# Nanobody variants against UPF0122 protein FYJ58_10730

Target, UPF0122 protein FYJ58_10730 from Bacillota: MNEIVELSLLFDFYGALLKEQKRQIFEDYVLNDLSLSEIASDRGISRQAVHDTVKRCRKELEEYEEKLSLIKKFQSVKQDVHEIQSIAASIKEHDEIDKIQRIVQLSNRILDEL

Starting nanobody: QLQLVESGGGLVQPGGSLRLSCEASGFTSSISLTAWYRQAPGKQRELVAFIASDGVAHYADSVKGRFTISRDNAKNTVYLQMNSLRPEDTAIYYCAKIVAQPPFRMRTYWGKGTPVTVSS

Modelled complex:
């Protein structure tokens, strides 16, 4: 997985938990596609200070995922929904009762996780 | 209609205690966090603590050892027990719920806040 994609995912789930100044710097790097040098220039700080802030934010966000597993939980729900969609798309006449039963099972599992 | 209602704020002397409550209604997702934030006059809102639906909790350094976050799932309520209160804890305390929402985004819902004043 691309580093920016990983950071975007972490930010989507946990960005609200970062302090505002760090959050804005991280958002510029991840979502607004600014280079470290551009952020440093815009905010009047050194490129090294921006780099250290982004690194610190990444570590903090990764620690939240280690503790909370919200991304993992969401991806599990998404996989189950995908399987439901695949089974539903494959439904044809008559031999389909076990596919319907599988859809019910997955739906119940999603409801239990929610 | 998603609602968060905070209560339990008030005036207390330094060293005292308060218990804040955040009652949530209309939320159904277990992929969520409940958080307490606070905002003192002239300062940015800051995270105080959060708790996940499975009970995993986190605290800001400034409140570790003094504050405890907990949940009562039967009442859909999250509590913040604040002990050994100091004047610097004076702020409006906000409950927030950070919830996974389709297609792929966390959304934050805010309560109206409950004021806490710590003064001698």
């Amino acid at each position: 997985m691309n580093e920016i994609v990983e950071l975007s995912l972490l930010f989507d789930f946990y960005g609200a938990l970062l302090k505002e100044q760090k959050r804005q710097i991280f958002e510029d790097y991840v979502l607004n596609d600014l280079s470290l040098s551009e952020i440093a220039s815009d905010r009047g700080i050194s490129r090294q200070a921006v780099h250290d802030t982004v690194k610190r934010c990444r570590k903090e966000l990764e620690e939240y995922e280690e503790k909370l597993s919200l991304i993992k939980k969401f991806q599990s729900v998404k996989q189950d929904v995908h399987e439901i969609q695949s089974i539903a798309a494959s439904i044809k006449e008559h031999d389909e009762i076990d596919k319907i039963q599988r859809i019910v099972q997955l739906s119940n599992r999603i409801l239990d996780e929610l | 209609q998603l609602q968060l209602v905070e209560s339990g704020g008030g005036l207390v002397q330094p060293g005292g205690s308060l218990r804040l409550s955040c009652e949530a209604s209309g939320f159904t997702s277990s992929i969520s966090l409940t958080a307490w934030y606070r905002q003192a006059p002239g300062k940015q809102r800051e995270l105080v603590a959060f708790i996940a639906s499975d009970g995993v909790a986190h605290y800001a350094d400034s409140v570790k050892g003094r504050f405890t976050i907990s949940r009562d799932n039967a009442k859909n309520t999250v509590y913040l027990q604040m002990n050994s209160l100091r004047p610097e804890d004076t702020a409006i305390y906000y409950c927030a719920k950070i919830v996974a929402q389709p297609p792929f985004r966390m959304r934050t819902y805010w309560g109206k806040g409950t004021p806490v004043t710590v003064s001698s």

The site was largely helical, with a hydrophobic surface formed by target L17, Y64, L68, L70 and F74, and charged residues such as D12, K67 and K73 alongside. The binder met it with all three CDR loops and part of its framework, and CDR1 also reached the target's last residues, E113 and L114.

All structures and binding outcomes here were predicted by a model, and none was measured. Numbering is sequential along each chain and follows no antibody scheme. Each mutant was built on and compared with the best design so far, called the reference.

## F50Y and M106H

Predicted affinity was far lower with F50Y in CDR2 and M106H in CDR3. Binder F50 had rested against target L17, Y64 and L68, and binder M106 against target D12 and F13. The mutant could not be placed reliably. Both mutations added polarity near hydrophobic residues, so either could have been responsible.

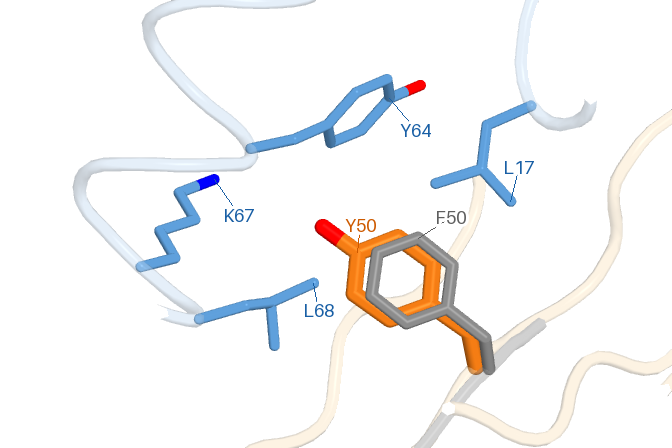
F50Y beside target L17, Y64, K67 and L68, with the old side chain gray, the new one orange and target residues blue. Throughout, dashed lines are the polar contacts of just the one model drawn; the discussion ignores those that don't recur across predictions.

## A52S

A52S in CDR2 had a positive predicted effect and became the reference. Alanine and serine both only grazed target L68, so the contacts did not explain the benefit of the added hydroxyl.

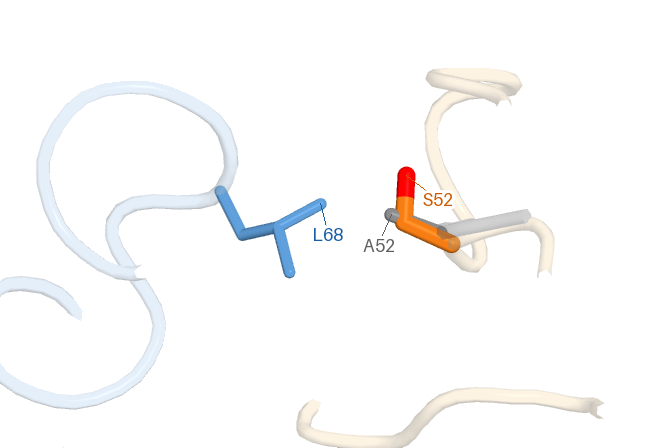
A52S beside target L68.

## F104G

F104G in CDR3 raised predicted affinity and was carried forward with A52S. The phenylalanine had leaned on target F74, whereas glycine lightly brushed L9, D12, F13 and F74. Binder M106 gained a hydrogen bond from its backbone to that of target D12. A smaller, more flexible residue may have let the loop settle into this pairing.

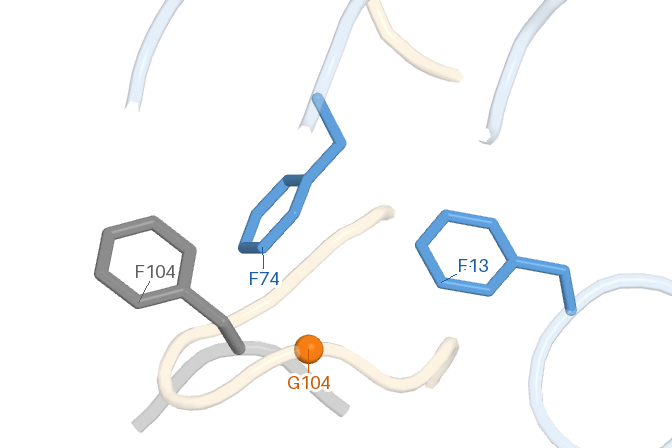
F104G with target F13 and F74.

## S52A and A100V

With S52A in CDR2 and A100V in CDR3, the nanobody was far less likely to bind, by the model. Binder S52 had skimmed target L68, and binder A100 had sat against target F74; no dependable complex emerged for the mutant. Undoing A52S may have cost something, and branched valine may have fitted poorly, but their effects were not separated.

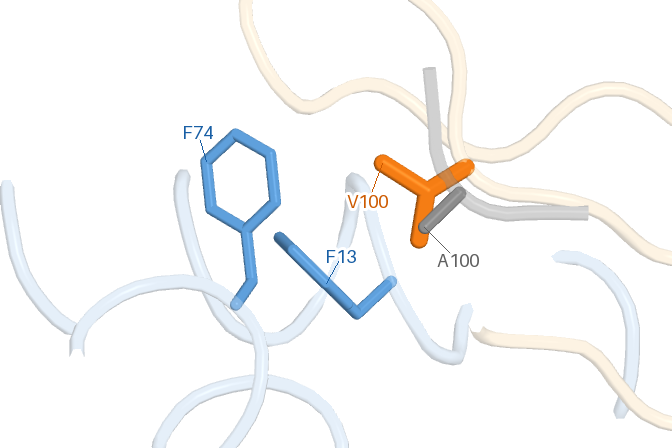
A100V near target F13 and F74.

## F50M

The predicted effect of F50M was strongly negative. The model found no convincing placement once methionine replaced the ring lying against target L17, Y64 and L68. Since methionine is also hydrophobic, this patch probably depended on phenylalanine's flat, rigid shape.

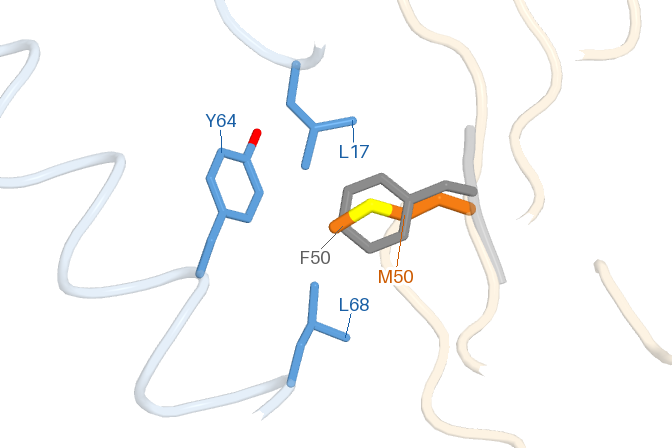
F50M among target L17, Y64 and L68.

## I31D

I31D in CDR1 sharply lowered predicted affinity. Isoleucine had nestled among target L70, K73, F74 and L114, while the mutant's position on the target was uncertain. Burying a carboxylate among mostly nonpolar groups is costly, and the nearby lysine apparently could not compensate.

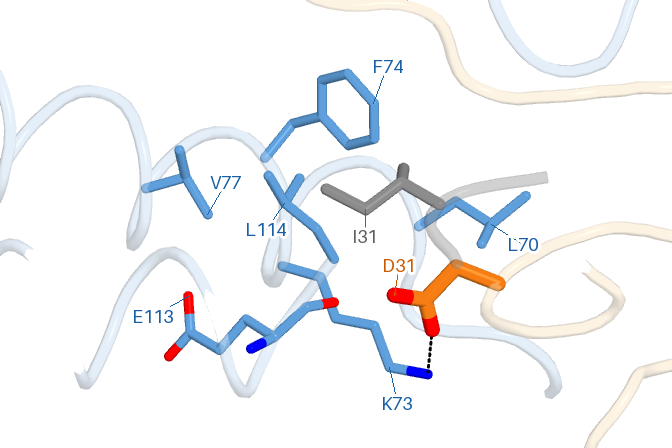
I31D with target L70, K73, F74 and L114.

## L33V and I98L

Together, L33V in CDR1 and I98L in CDR3 left predicted affinity about the same, and the reference stood. Binder L33 had engaged target L17, L68 and L70, but the shorter valine only just reached the latter two. At binder position 98, leucine turned marginal contact with target A16 and L17 into closer packing. A loss and a gain may have cancelled.

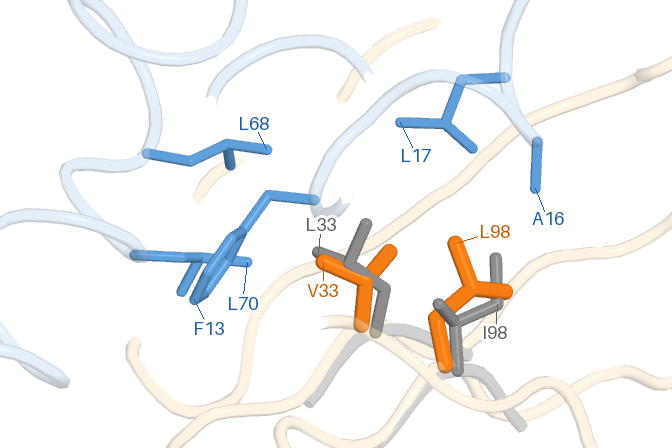
L33V and I98L near target A16, L17, L68 and L70.

## I31W

The I31W mutant was much less likely to bind, according to the model. Of isoleucine's target partners L70, K73, F74 and L114, tryptophan kept only L70. Binder L33 also lost target L70, although binder I98 gained packing against target L17. The indole was probably too bulky to occupy the same space.

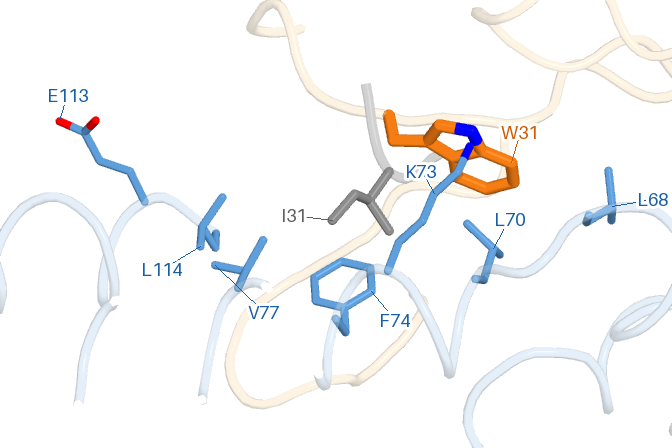
I31W with target L70, K73, F74 and L114.

## L33A and R105L

Predicted affinity fell steeply with L33A in CDR1 and R105L in CDR3. Binder L33 had covered target L17, L68 and L70, and binder R105 had lain against target D12. The new complex was too uncertain to interpret. Trimming leucine could have left a hydrophobic cavity, though a contribution from R105L could not be excluded.

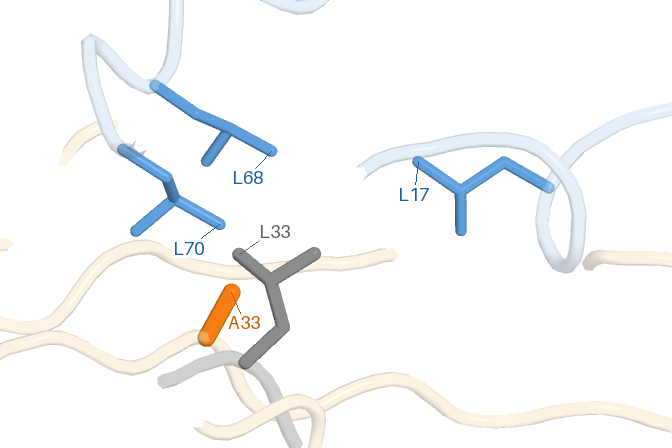
L33A beside target L17, L68 and L70.

## F50I

F50I gave a far lower predicted affinity. Isoleucine retained target L17 and Y64 but lost L68. Binder L33 traded target L17 for Y14, and the backbone hydrogen bond between binder M106 and target D12 disappeared. As with methionine, an aliphatic side chain seemed unable to replace the ring.

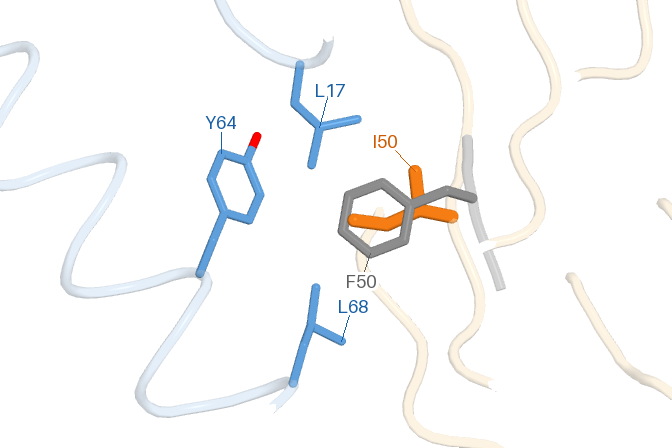
F50I among target L17, Y64 and L68.

## S30W and R105L

Combining S30W in CDR1 with R105L had a large negative predicted effect. Binder S30 had hydrogen-bonded to the backbone of target E113 and L114; tryptophan gave up those bonds and lay against target V77. Binder L105 kept only faint contact with target D12. The lost hydrogen bonds were a plausible cause, but neither mutation was tested alone.

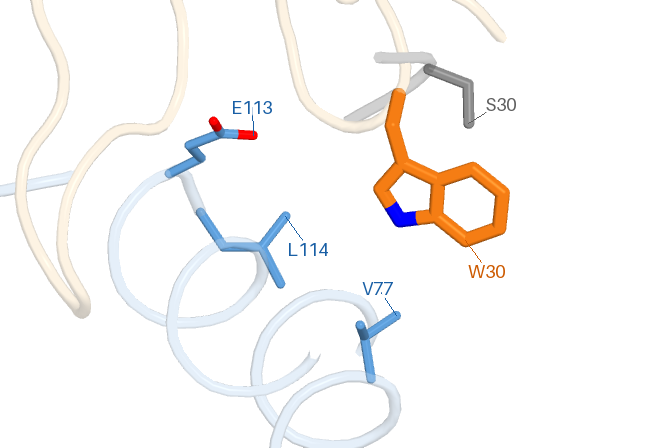
S30W near target V77, E113 and L114.

## D54W

By the model, D54W in CDR2 made binding far less likely. Aspartate had formed a salt bridge with target K73, and the mutant yielded no trustworthy bound arrangement. Loss of the charge pair, the added bulk or both could account for this.

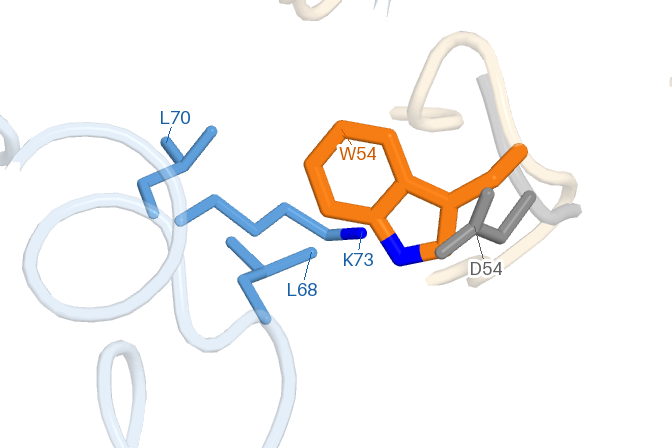
D54W with target L68, L70 and K73.

## I31M

Predicted affinity was lower with I31M. Methionine held on to target K73 and F74 but lost L70 and L114. The penalty was milder than for aspartate or tryptophan, suggesting that a medium-sized hydrophobic residue met part of the need, while isoleucine's branched shape fitted better.

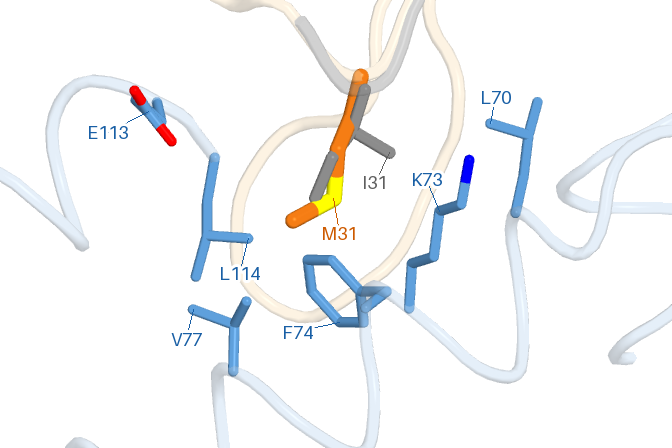
I31M with target L70, K73, F74 and L114.

## I98L and Q101V

The CDR3 pair I98L and Q101V gave higher predicted affinity, and both joined A52S and F104G in the reference. Binder I98 had only skirted target A16 and L17, whereas leucine settled against L17. Binder position 101 remained at the fringe of target F74. Closer hydrophobic packing may have helped, but neither mutation was isolated.

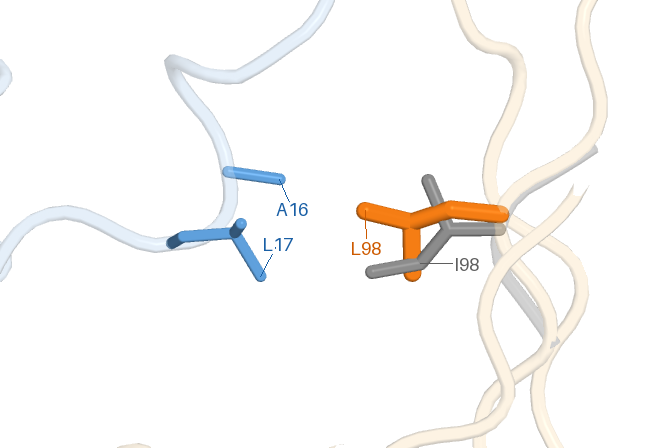
I98L beside target A16 and L17.

## R105G

The predicted effect of R105G was neutral, and it was not kept. Arginine's packing against target D12 gave way to glancing contact with D12 and F13. The arginine side chain therefore appeared dispensable here, although tolerance of glycine did not establish that the earlier leucine was harmless.

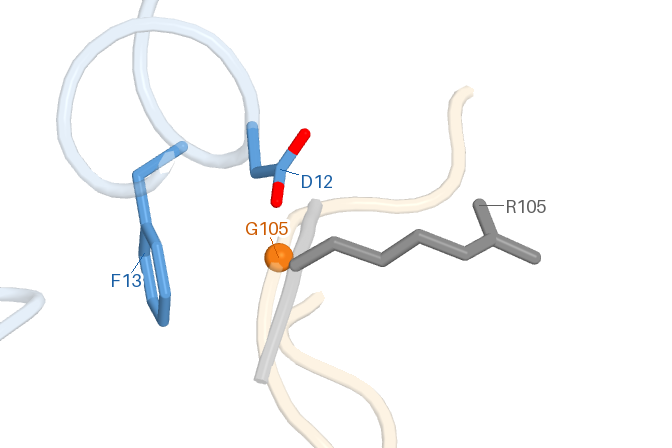
R105G near target D12 and F13.

## S29I

S29I in CDR1 greatly reduced predicted affinity. Serine had made slight contact with target L114, and isoleucine found no consistent partner. The binder shifted, its I31 losing target L70, K73 and F74. Binder E46 gained a salt bridge to target K19, while binder H58 and A100 met target K67 and L70, respectively. The mutation may have altered the shape of CDR1 at a cost these new contacts could not repay.

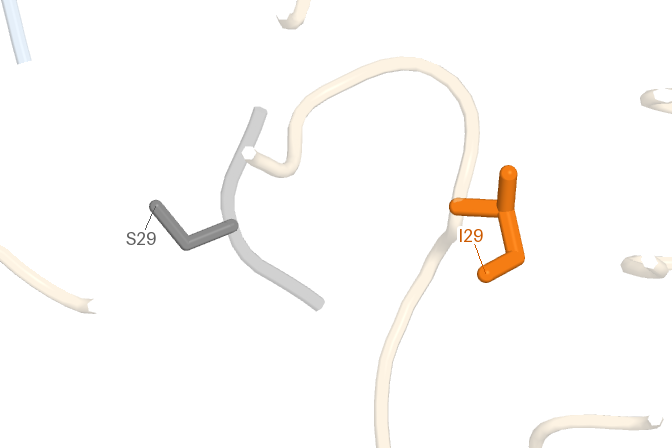
S29I, with the old binder laid onto the new pose and no target residue close enough to draw.

## H58D

With H58D in CDR2, the model found binding about as likely as before, so the reference stayed. Histidine had rested against target Y64, and aspartate instead formed a salt bridge with target K67. The two interactions seemed to be of similar value.

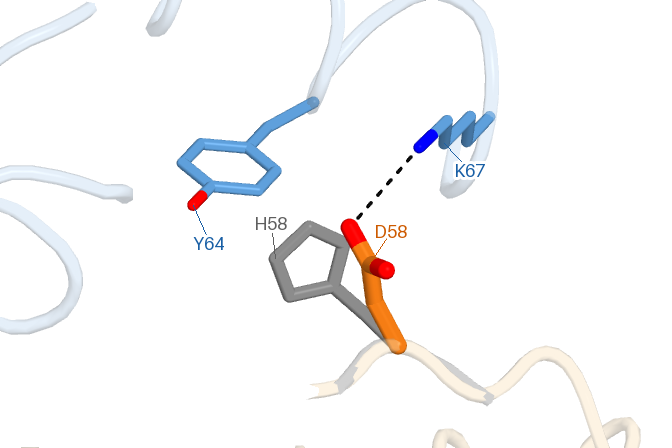
H58D with target Y64 and K67.

## A100W and P102F

A100W and P102F, both in CDR3, together lowered predicted affinity. Binder A100 had contacted target F74, as had P102, weakly. Tryptophan reached target F13, L70 and F74 and hydrogen-bonded to the F13 backbone, while phenylalanine met target F74, V77 and K78. However, binder L33 lost target L70, binder R105 lost target D12, and the backbone of binder P103 lost its hydrogen bond to target K78. The rings may have disrupted more useful contacts than they added.

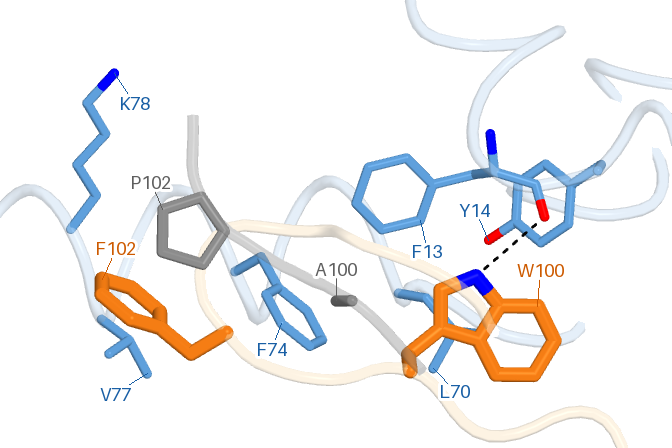
A100W and P102F among target F13, L70, F74, V77 and K78.

## The design with A52S, I98L, Q101V and F104G

Best design overall: QLQLVESGGGLVQPGGSLRLSCEASGFTSSISLTAWYRQAPGKQRELVAFISSDGVAHYADSVKGRFTISRDNAKNTVYLQMNSLRPEDTAIYYCAKLVAVPPGRMRTYWGKGTPVTVSS

This design had a far higher predicted affinity than the starting nanobody, and its interface was modelled with confidence.

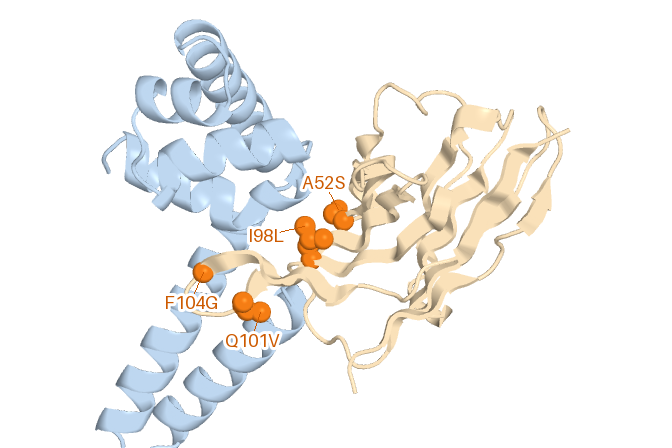
The whole final complex, with the target pale blue, the binder pale orange and side chains that differ from the start as orange spheres.

## What this target wants from a binder

The predictions favored closely fitted hydrophobic side chains at the core: binder I31 against target L70, K73 and F74, and binder F50 against target L17, Y64 and L68. Every replacement tried at either position fared worse. Leucines at binder positions 33 and 98 extended this packing around target L17, although V33 was tolerated alongside L98.

Around that core, the favored designs kept small polar partners: binder S30 for the target's terminal backbone and acidic binder D54 for target K73. Serine was also preferred to alanine at binder position 52. In CDR3, the model favored glycine at 104, which came with a backbone bond from binder M106 to target D12, and L98 paired with V101. Binder positions 58 and 105 offered some freedom, accepting aspartate and glycine, respectively.

The predictions argued against charge or extra bulk at binder position 31, aliphatic replacements for F50, and isoleucine at 29, despite that position's scant contact. Every mutant that introduced tryptophan also fared worse, even the one whose new rings reached more of the target.